How can a small helical protein grip a surface where oily side chains lie among charged and polar ones? Covering the oily groups shelters them from water, but any polar group buried along the way needs a new partner. That is the problem posed by this site on a DUF2267 domain-containing protein from Tunicatimonas pelagia.

The target sequence: MPKLSQYHRLHLTYLDEILVPIARELGYSENTEQALALIESLFSTICRILPFSQAIQLFTALPLPFQALTLGRWEVDRWLPNPITSLSDLLDEVVASHPQLYPKGETGKVLAQHTLLAIMKVVSVHTSPPELEQIISVLPSDARERIYASIALYHHNQINTPTSKVSTL

The starting binder, 87 residues long: MSKDSLSAEELAEIKEDRQEILEELQEILDTSGGDPGMTEAQKEKAEKLLEKLEKNLKKYKKHMMAEVKEYEKKRKKEKKKGKGHKH

Backbone model:
């Protein structure tokens, strides 16, 4: 068979537009399995620590492939407010929950932060501005500025040649 | 259960069922005011809806992972054979 069915091609295109770009941002362009594990670690941790309403808010706004990657980590027992209120504490929880994926110490936190930012950059391509805000608003407030700055830089670098740049710089 | 790819019809059903479950969850949130305003009955219903959602999207995840495997197998095969040449 020279090609997958039209149905399979459409679904493979979504994976290529989401998984491969995230893996590329992380330096794992040939190892999508590792990238998937890192993505799952982020979403499973976030969905586990959020109050129910915020977890649903995040989940509803995510593209379907990301929704599927958050499964199996939802714990309804977490109806109480989660004390994690900073990006640093969130990243510590990701690393602590996944010691086989993350190097120990500061190197692991750096990888977790890069993974979060890579996810948000690619998510921003596949969501409307209200959906993106719906996702970002459930994260610690100190992460918001870093995420939006990273997204802005990512979109700037996606603009065509310098000759077609918008007027300001 | 078999780890087969989903048909277009099966995927559409999964997407519709997912949307219905999310609408029911959102209705609970809207009615309760969210967070600590939920009654025990509302929490129990939400838990059952989350279980349904998990089952629903597990099928999609298996489909997605099967497609990733086929894609990577095709890439490896294409690299070994070389582009446009037999040797």

Every structure and binding effect here is computed, so however plausible, none is a measurement. Each round alters the binder and compares it with the baseline, the best design so far.

Binder Tyr71 grazes the target's Asp16, so what does removing its hydroxyl with p.Tyr71Phe do? Predicted binding is essentially unchanged, and the baseline stays. The phenylalanine rests against target Val20 and Thr32, suggesting that the hydroxyl matters little here.

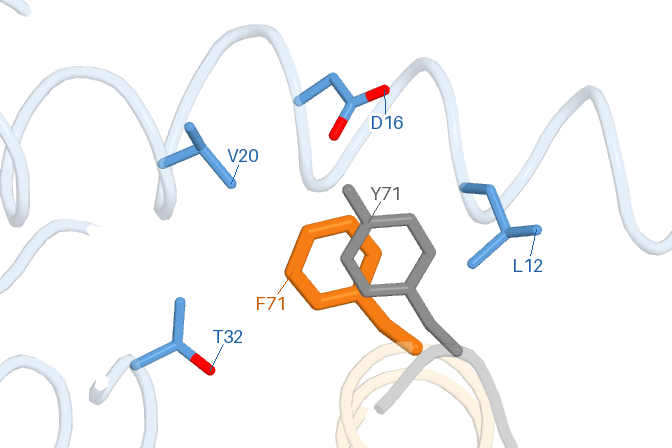
The p.Tyr71Phe site near target Asp16, Val20 and Thr32, with the old side chain gray, the new one orange and target residues blue. Here and below, any dashes link polar atoms that lie close in one sampled model; the text counts only contacts that most of the models share.

What follows from p.Leu57Phe with p.Tyr60Gln, when the leucine touches target Phe59, Gln67 and Leu71, and the tyrosine covers target Leu64 and Ala68? The pair is predicted to diminish binding sharply and is dropped. No reliable pose emerges. Phenylalanine may crowd its space, or glutamine may cover the nonpolar surface poorly.

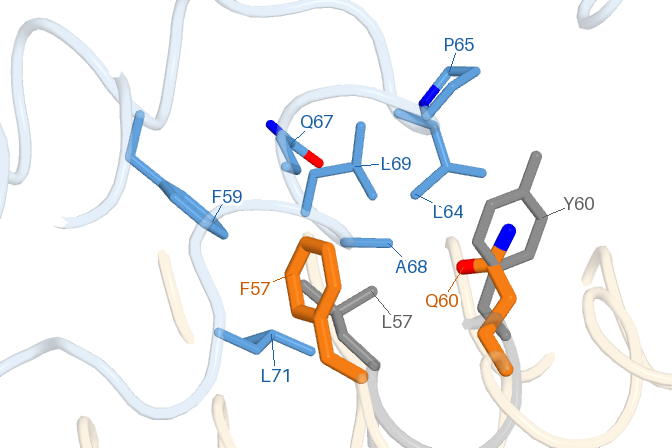
The p.Leu57Phe and p.Tyr60Gln variant laid onto the earlier pose, near target Phe59, Leu64, Ala68 and Leu71.

Binder Leu6 has no lasting contact, while Glu54 lies against target Leu71. How do p.Leu6Trp and p.Glu54Leu fare? This variant is predicted to bind more weakly and is set aside. The tryptophan finds no steady partner, and the new leucine keeps glutamate's contact. Binder Leu57 loses target Leu71, but the contacts offer no clear explanation.

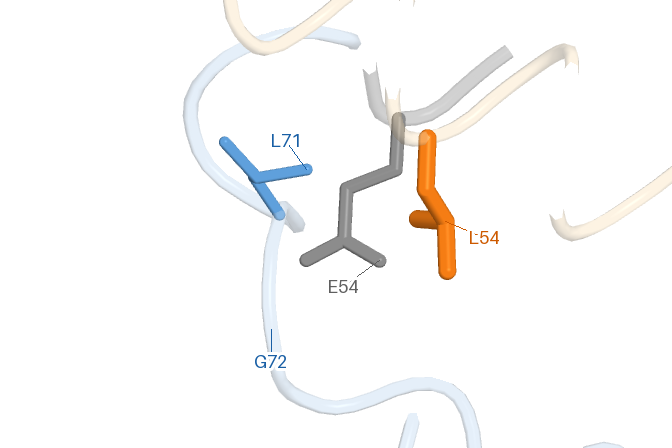
The p.Glu54Leu site beside target Leu71 and Gly72.

What about p.Ala46Arg and p.Lys61Pro, replacing an alanine against target Phe52 and a lysine salt-bridged to target Glu40? Predicted binding falls steeply, so neither is kept. The complex cannot be modelled with confidence. Arginine may be too large for alanine's place, and proline tends to disrupt helices.

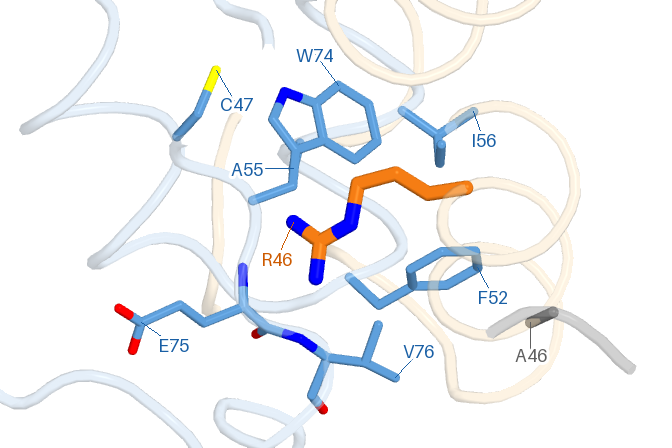
The p.Ala46Arg site laid onto the earlier pose, near target Phe52, Ile56 and Trp74.

Binder Lys43 only brushes target Val76. What is the effect of p.Lys43Met? The substitution is predicted to boost binding and enters the baseline. Methionine settles against target Phe52, probably because a flexible, uncharged chain suits that aromatic surface. Elsewhere, binder Arg18 gains a hydrogen bond to the backbone of target Leu62, while binder Lys61 loses its salt bridge.

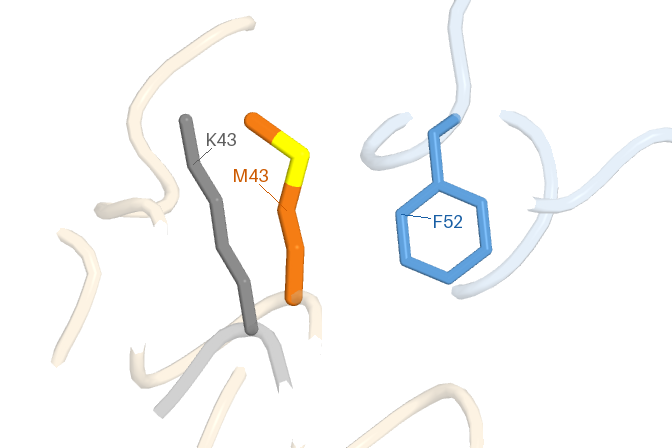
The p.Lys43Met site beside target Phe52, with the old binder laid onto the new pose.

Binder Arg18 now hydrogen-bonds to target Leu62 and Gln67 and leans on Leu64, while binder Leu25 covers target Ile56 and Thr60. Where do p.Arg18Ala and p.Leu25Asn lead? The variant is predicted to bind far more weakly and is discarded. The pose shifts, leaving alanine scarcely touching target Thr60. Asparagine meets target Ile56 and bonds to the Ser53 backbone, apparently too little to replace arginine's bonds and leucine's nonpolar cover.

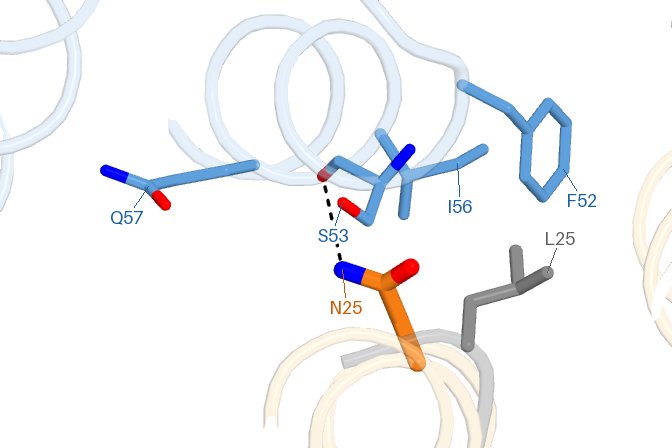
The p.Leu25Asn site near target Ser53 and Ile56, with the old binder laid onto the new pose.

Suppose p.Leu25Asn, at that same contact with target Ile56 and Thr60, accompanies p.Glu67Leu, whose glutamate bonds to the backbone of target Tyr14 and Leu15. What then? A large loss of binding is predicted, and the baseline stands. No dependable pose results. Asparagine at binder position 25 is a recurring suspect, though it is never tested alone.

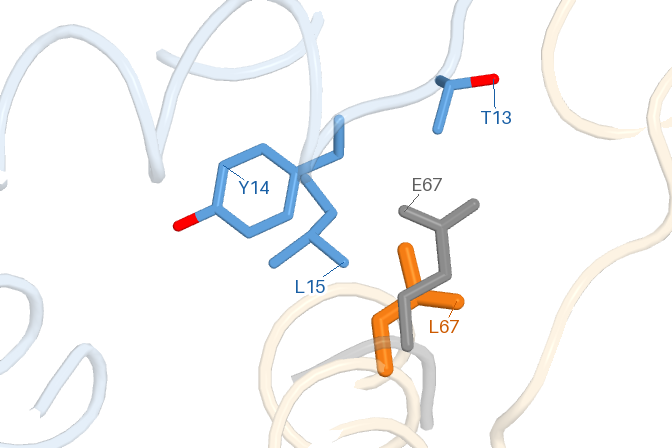
The p.Glu67Leu site laid onto the earlier pose, near target Tyr14 and Leu15.

Binder Glu9 lacks a steady partner, and Gln26 skims target Thr60 and Gln134. What do p.Glu9Val and p.Gln26Leu bring? They are predicted to diminish binding and are left behind. Valine makes no lasting contact, while leucine lies against target Thr60. The pose shifts and binder Arg18 loses its bond to target Leu62, which may outweigh the added packing.

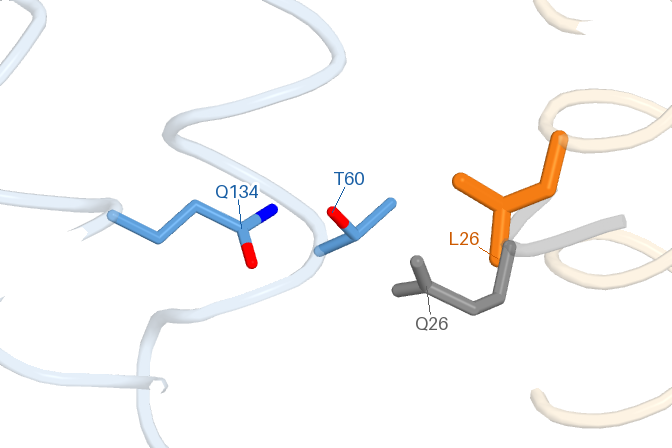
The p.Gln26Leu site beside target Thr60 and Gln134.

How does the binder respond to p.Met43Leu and p.Lys61Gln, with the methionine on target Phe52 and the lysine now against target Ala68 and Leu71? It is predicted to bind much more weakly, so both originals stay. The placement becomes uncertain. Branched leucine may fit less well than methionine, or lysine's length and charge may matter even without a salt bridge.

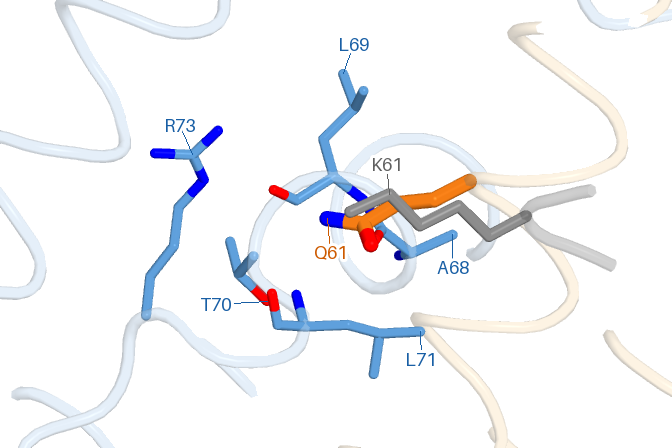
The p.Lys61Gln site laid onto the earlier pose, near target Ala68 and Leu71.

Binder Pro36 makes no regular contact, whereas Glu72 hydrogen-bonds to target Thr32 and to the backbone of Thr32 and Glu33. What comes of p.Pro36Gly with p.Glu72Leu? Weaker binding is predicted, and the pair is not retained. Glycine also lacks a partner, and leucine hardly reaches target Thr32. The lost hydrogen bonds are a likely cause, although glycine may also loosen the binder's loop.

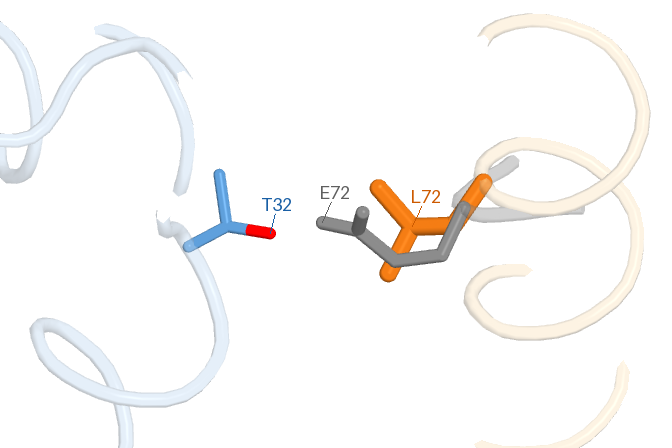
The p.Glu72Leu site beside target Thr32, with the old binder laid onto the new pose.

Binder Lys15 rests on target Leu64. What difference does p.Lys15Tyr make? Predicted binding holds about level, and lysine remains. The ring touches target Leu10 as well as Leu64, but binder Glu67 and Tyr71 lose hydrogen bonds to the target backbone, so gains and losses may cancel.

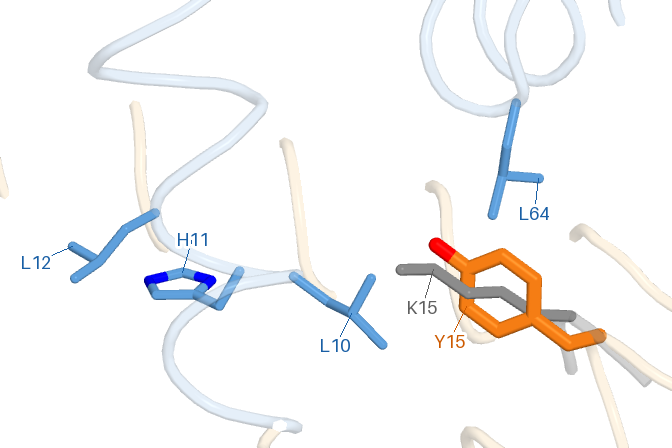
The p.Lys15Tyr site near target Leu10 and Leu64.

Binder Glu47 touches target Val76 near the negatively charged Asp77, and binder Glu72 bonds to target Thr32 and Glu33. How do p.Glu47Leu and p.Glu72Asp compare? The variant is predicted to bind more tightly and becomes the baseline. Leucine removes a likely repulsion and contacts target Phe52, Trp74 and Val76. Aspartate preserves the hydrogen bonds and adds contact with target Asn31, despite sitting near Glu33's like charge. Either substitution could supply the gain.

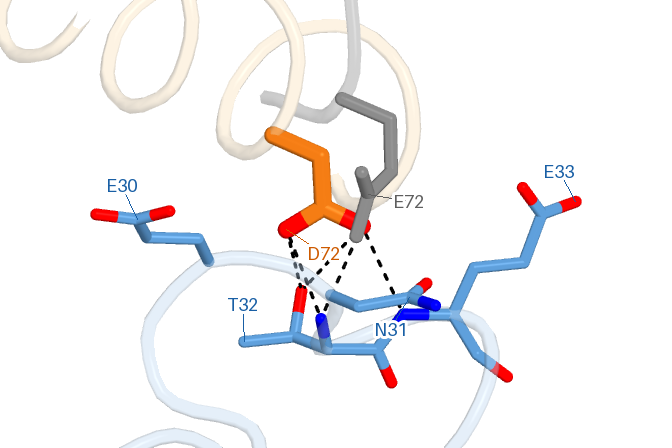
The p.Glu72Asp site beside target Asn31, Thr32 and Glu33.

What happens with p.Leu53Met and p.Glu67Arg, where the leucine touches target Phe59 and the glutamate now bonds to target His11? Together they are predicted to boost binding, and both carry forward. Methionine stays on target Phe59, while arginine only grazes Tyr14. Binder His63 gains packing and a hydrogen bond with target Tyr14, so the benefit may be indirect, and neither substitution can claim it alone.

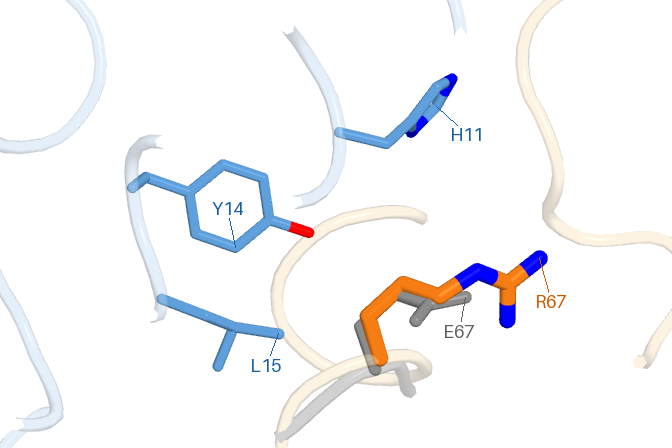
The p.Glu67Arg site near target His11, Tyr14 and Leu15.

The backbone of binder Leu6 now bonds to target Tyr7 and His11, and binder Leu57 nestles among target Leu64, Gln67, Ala68 and Leu71. What results from p.Leu6Gln with p.Leu57Val? They are predicted to diminish binding greatly and are dropped. Glutamine holds no steady contact, and valine reaches only target Ala68 and Leu71. Hydrogen bonds from binder Arg18, Gln26 and His63 also disappear. Together with the earlier phenylalanine variant, this hints that leucine's size suits position 57.

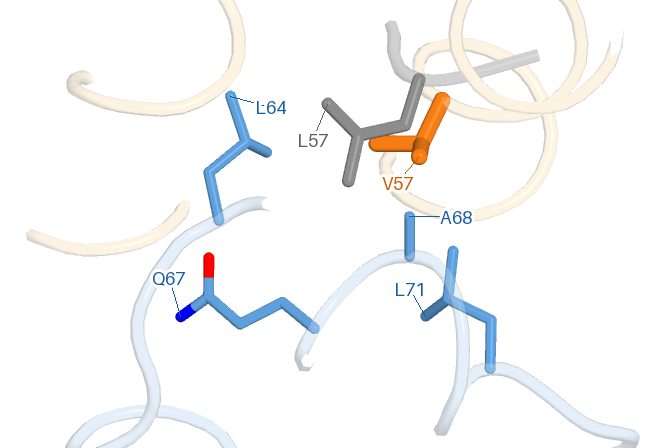
The p.Leu57Val site among target Leu64, Gln67, Ala68 and Leu71.

Binder Leu25 still covers target Ile56 and Thr60, while Lys61 touches target Ala68 and again pairs with Glu40. How do p.Leu25Tyr and p.Lys61Met perform? Much weaker binding is predicted, leaving the baseline intact. No trustworthy pose is found. Tyrosine may be too bulky, and methionine gives up lysine's charge, but their effects cannot be separated.

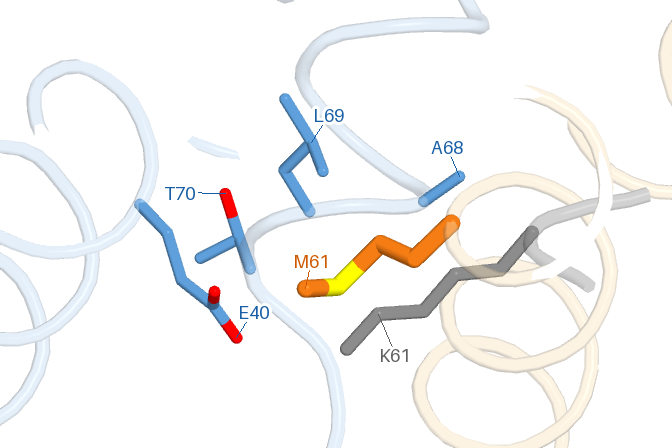
The p.Lys61Met site laid onto the earlier pose, near target Glu40 and Ala68.

The best design overall carries p.Lys43Met, p.Glu47Leu, p.Leu53Met, p.Glu67Arg and p.Glu72Asp. It has a confidently modelled interface and is predicted to bind far more tightly than the starting binder.

Its sequence: MSKDSLSAEELAEIKEDRQEILEELQEILDTSGGDPGMTEAQMEKALKLLEKMEKNLKKYKKHMMARVKEYDKKRKKEKKKGKGHKH

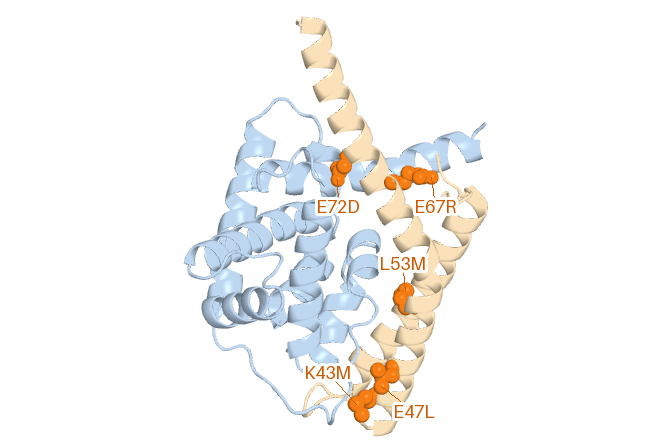
The final complex, with the target pale blue, the binder pale orange and side chains that differ from the start as orange spheres.

What, then, does this target want? The predictions favor nonpolar side chains over its Phe52, Ile56, Phe59, Trp74 and Val76, supplied by binder Met43, Ala46, Leu47, Leu50 and Met53. Only methionine at 43 has a predicted benefit shown in isolation. They also favor binder leucines at 25, against target Ile56 and Thr60, and at 57, alongside binder Tyr60 on the target's Leu64 and Ala68.

Around this oily center, the favored binder has polar anchors: Arg18 for target Leu62 and Gln67, His63 for target Tyr14, and a carboxylate at 72 for target Thr32 and the adjacent backbone. Lysine at 61 is worth keeping, since every variant replacing it fares much worse in prediction, although its salt bridge comes and goes. Binder positions 15 and 71 tolerate the aromatic swaps tried.

With the caution that paired substitutions blur the blame, the predictions argue against polar or bulky replacements at binder position 25, resizing Leu57, crowding Ala46, putting proline in the helix, and trading the hydrogen bonds at 18 or 72 for nonpolar side chains.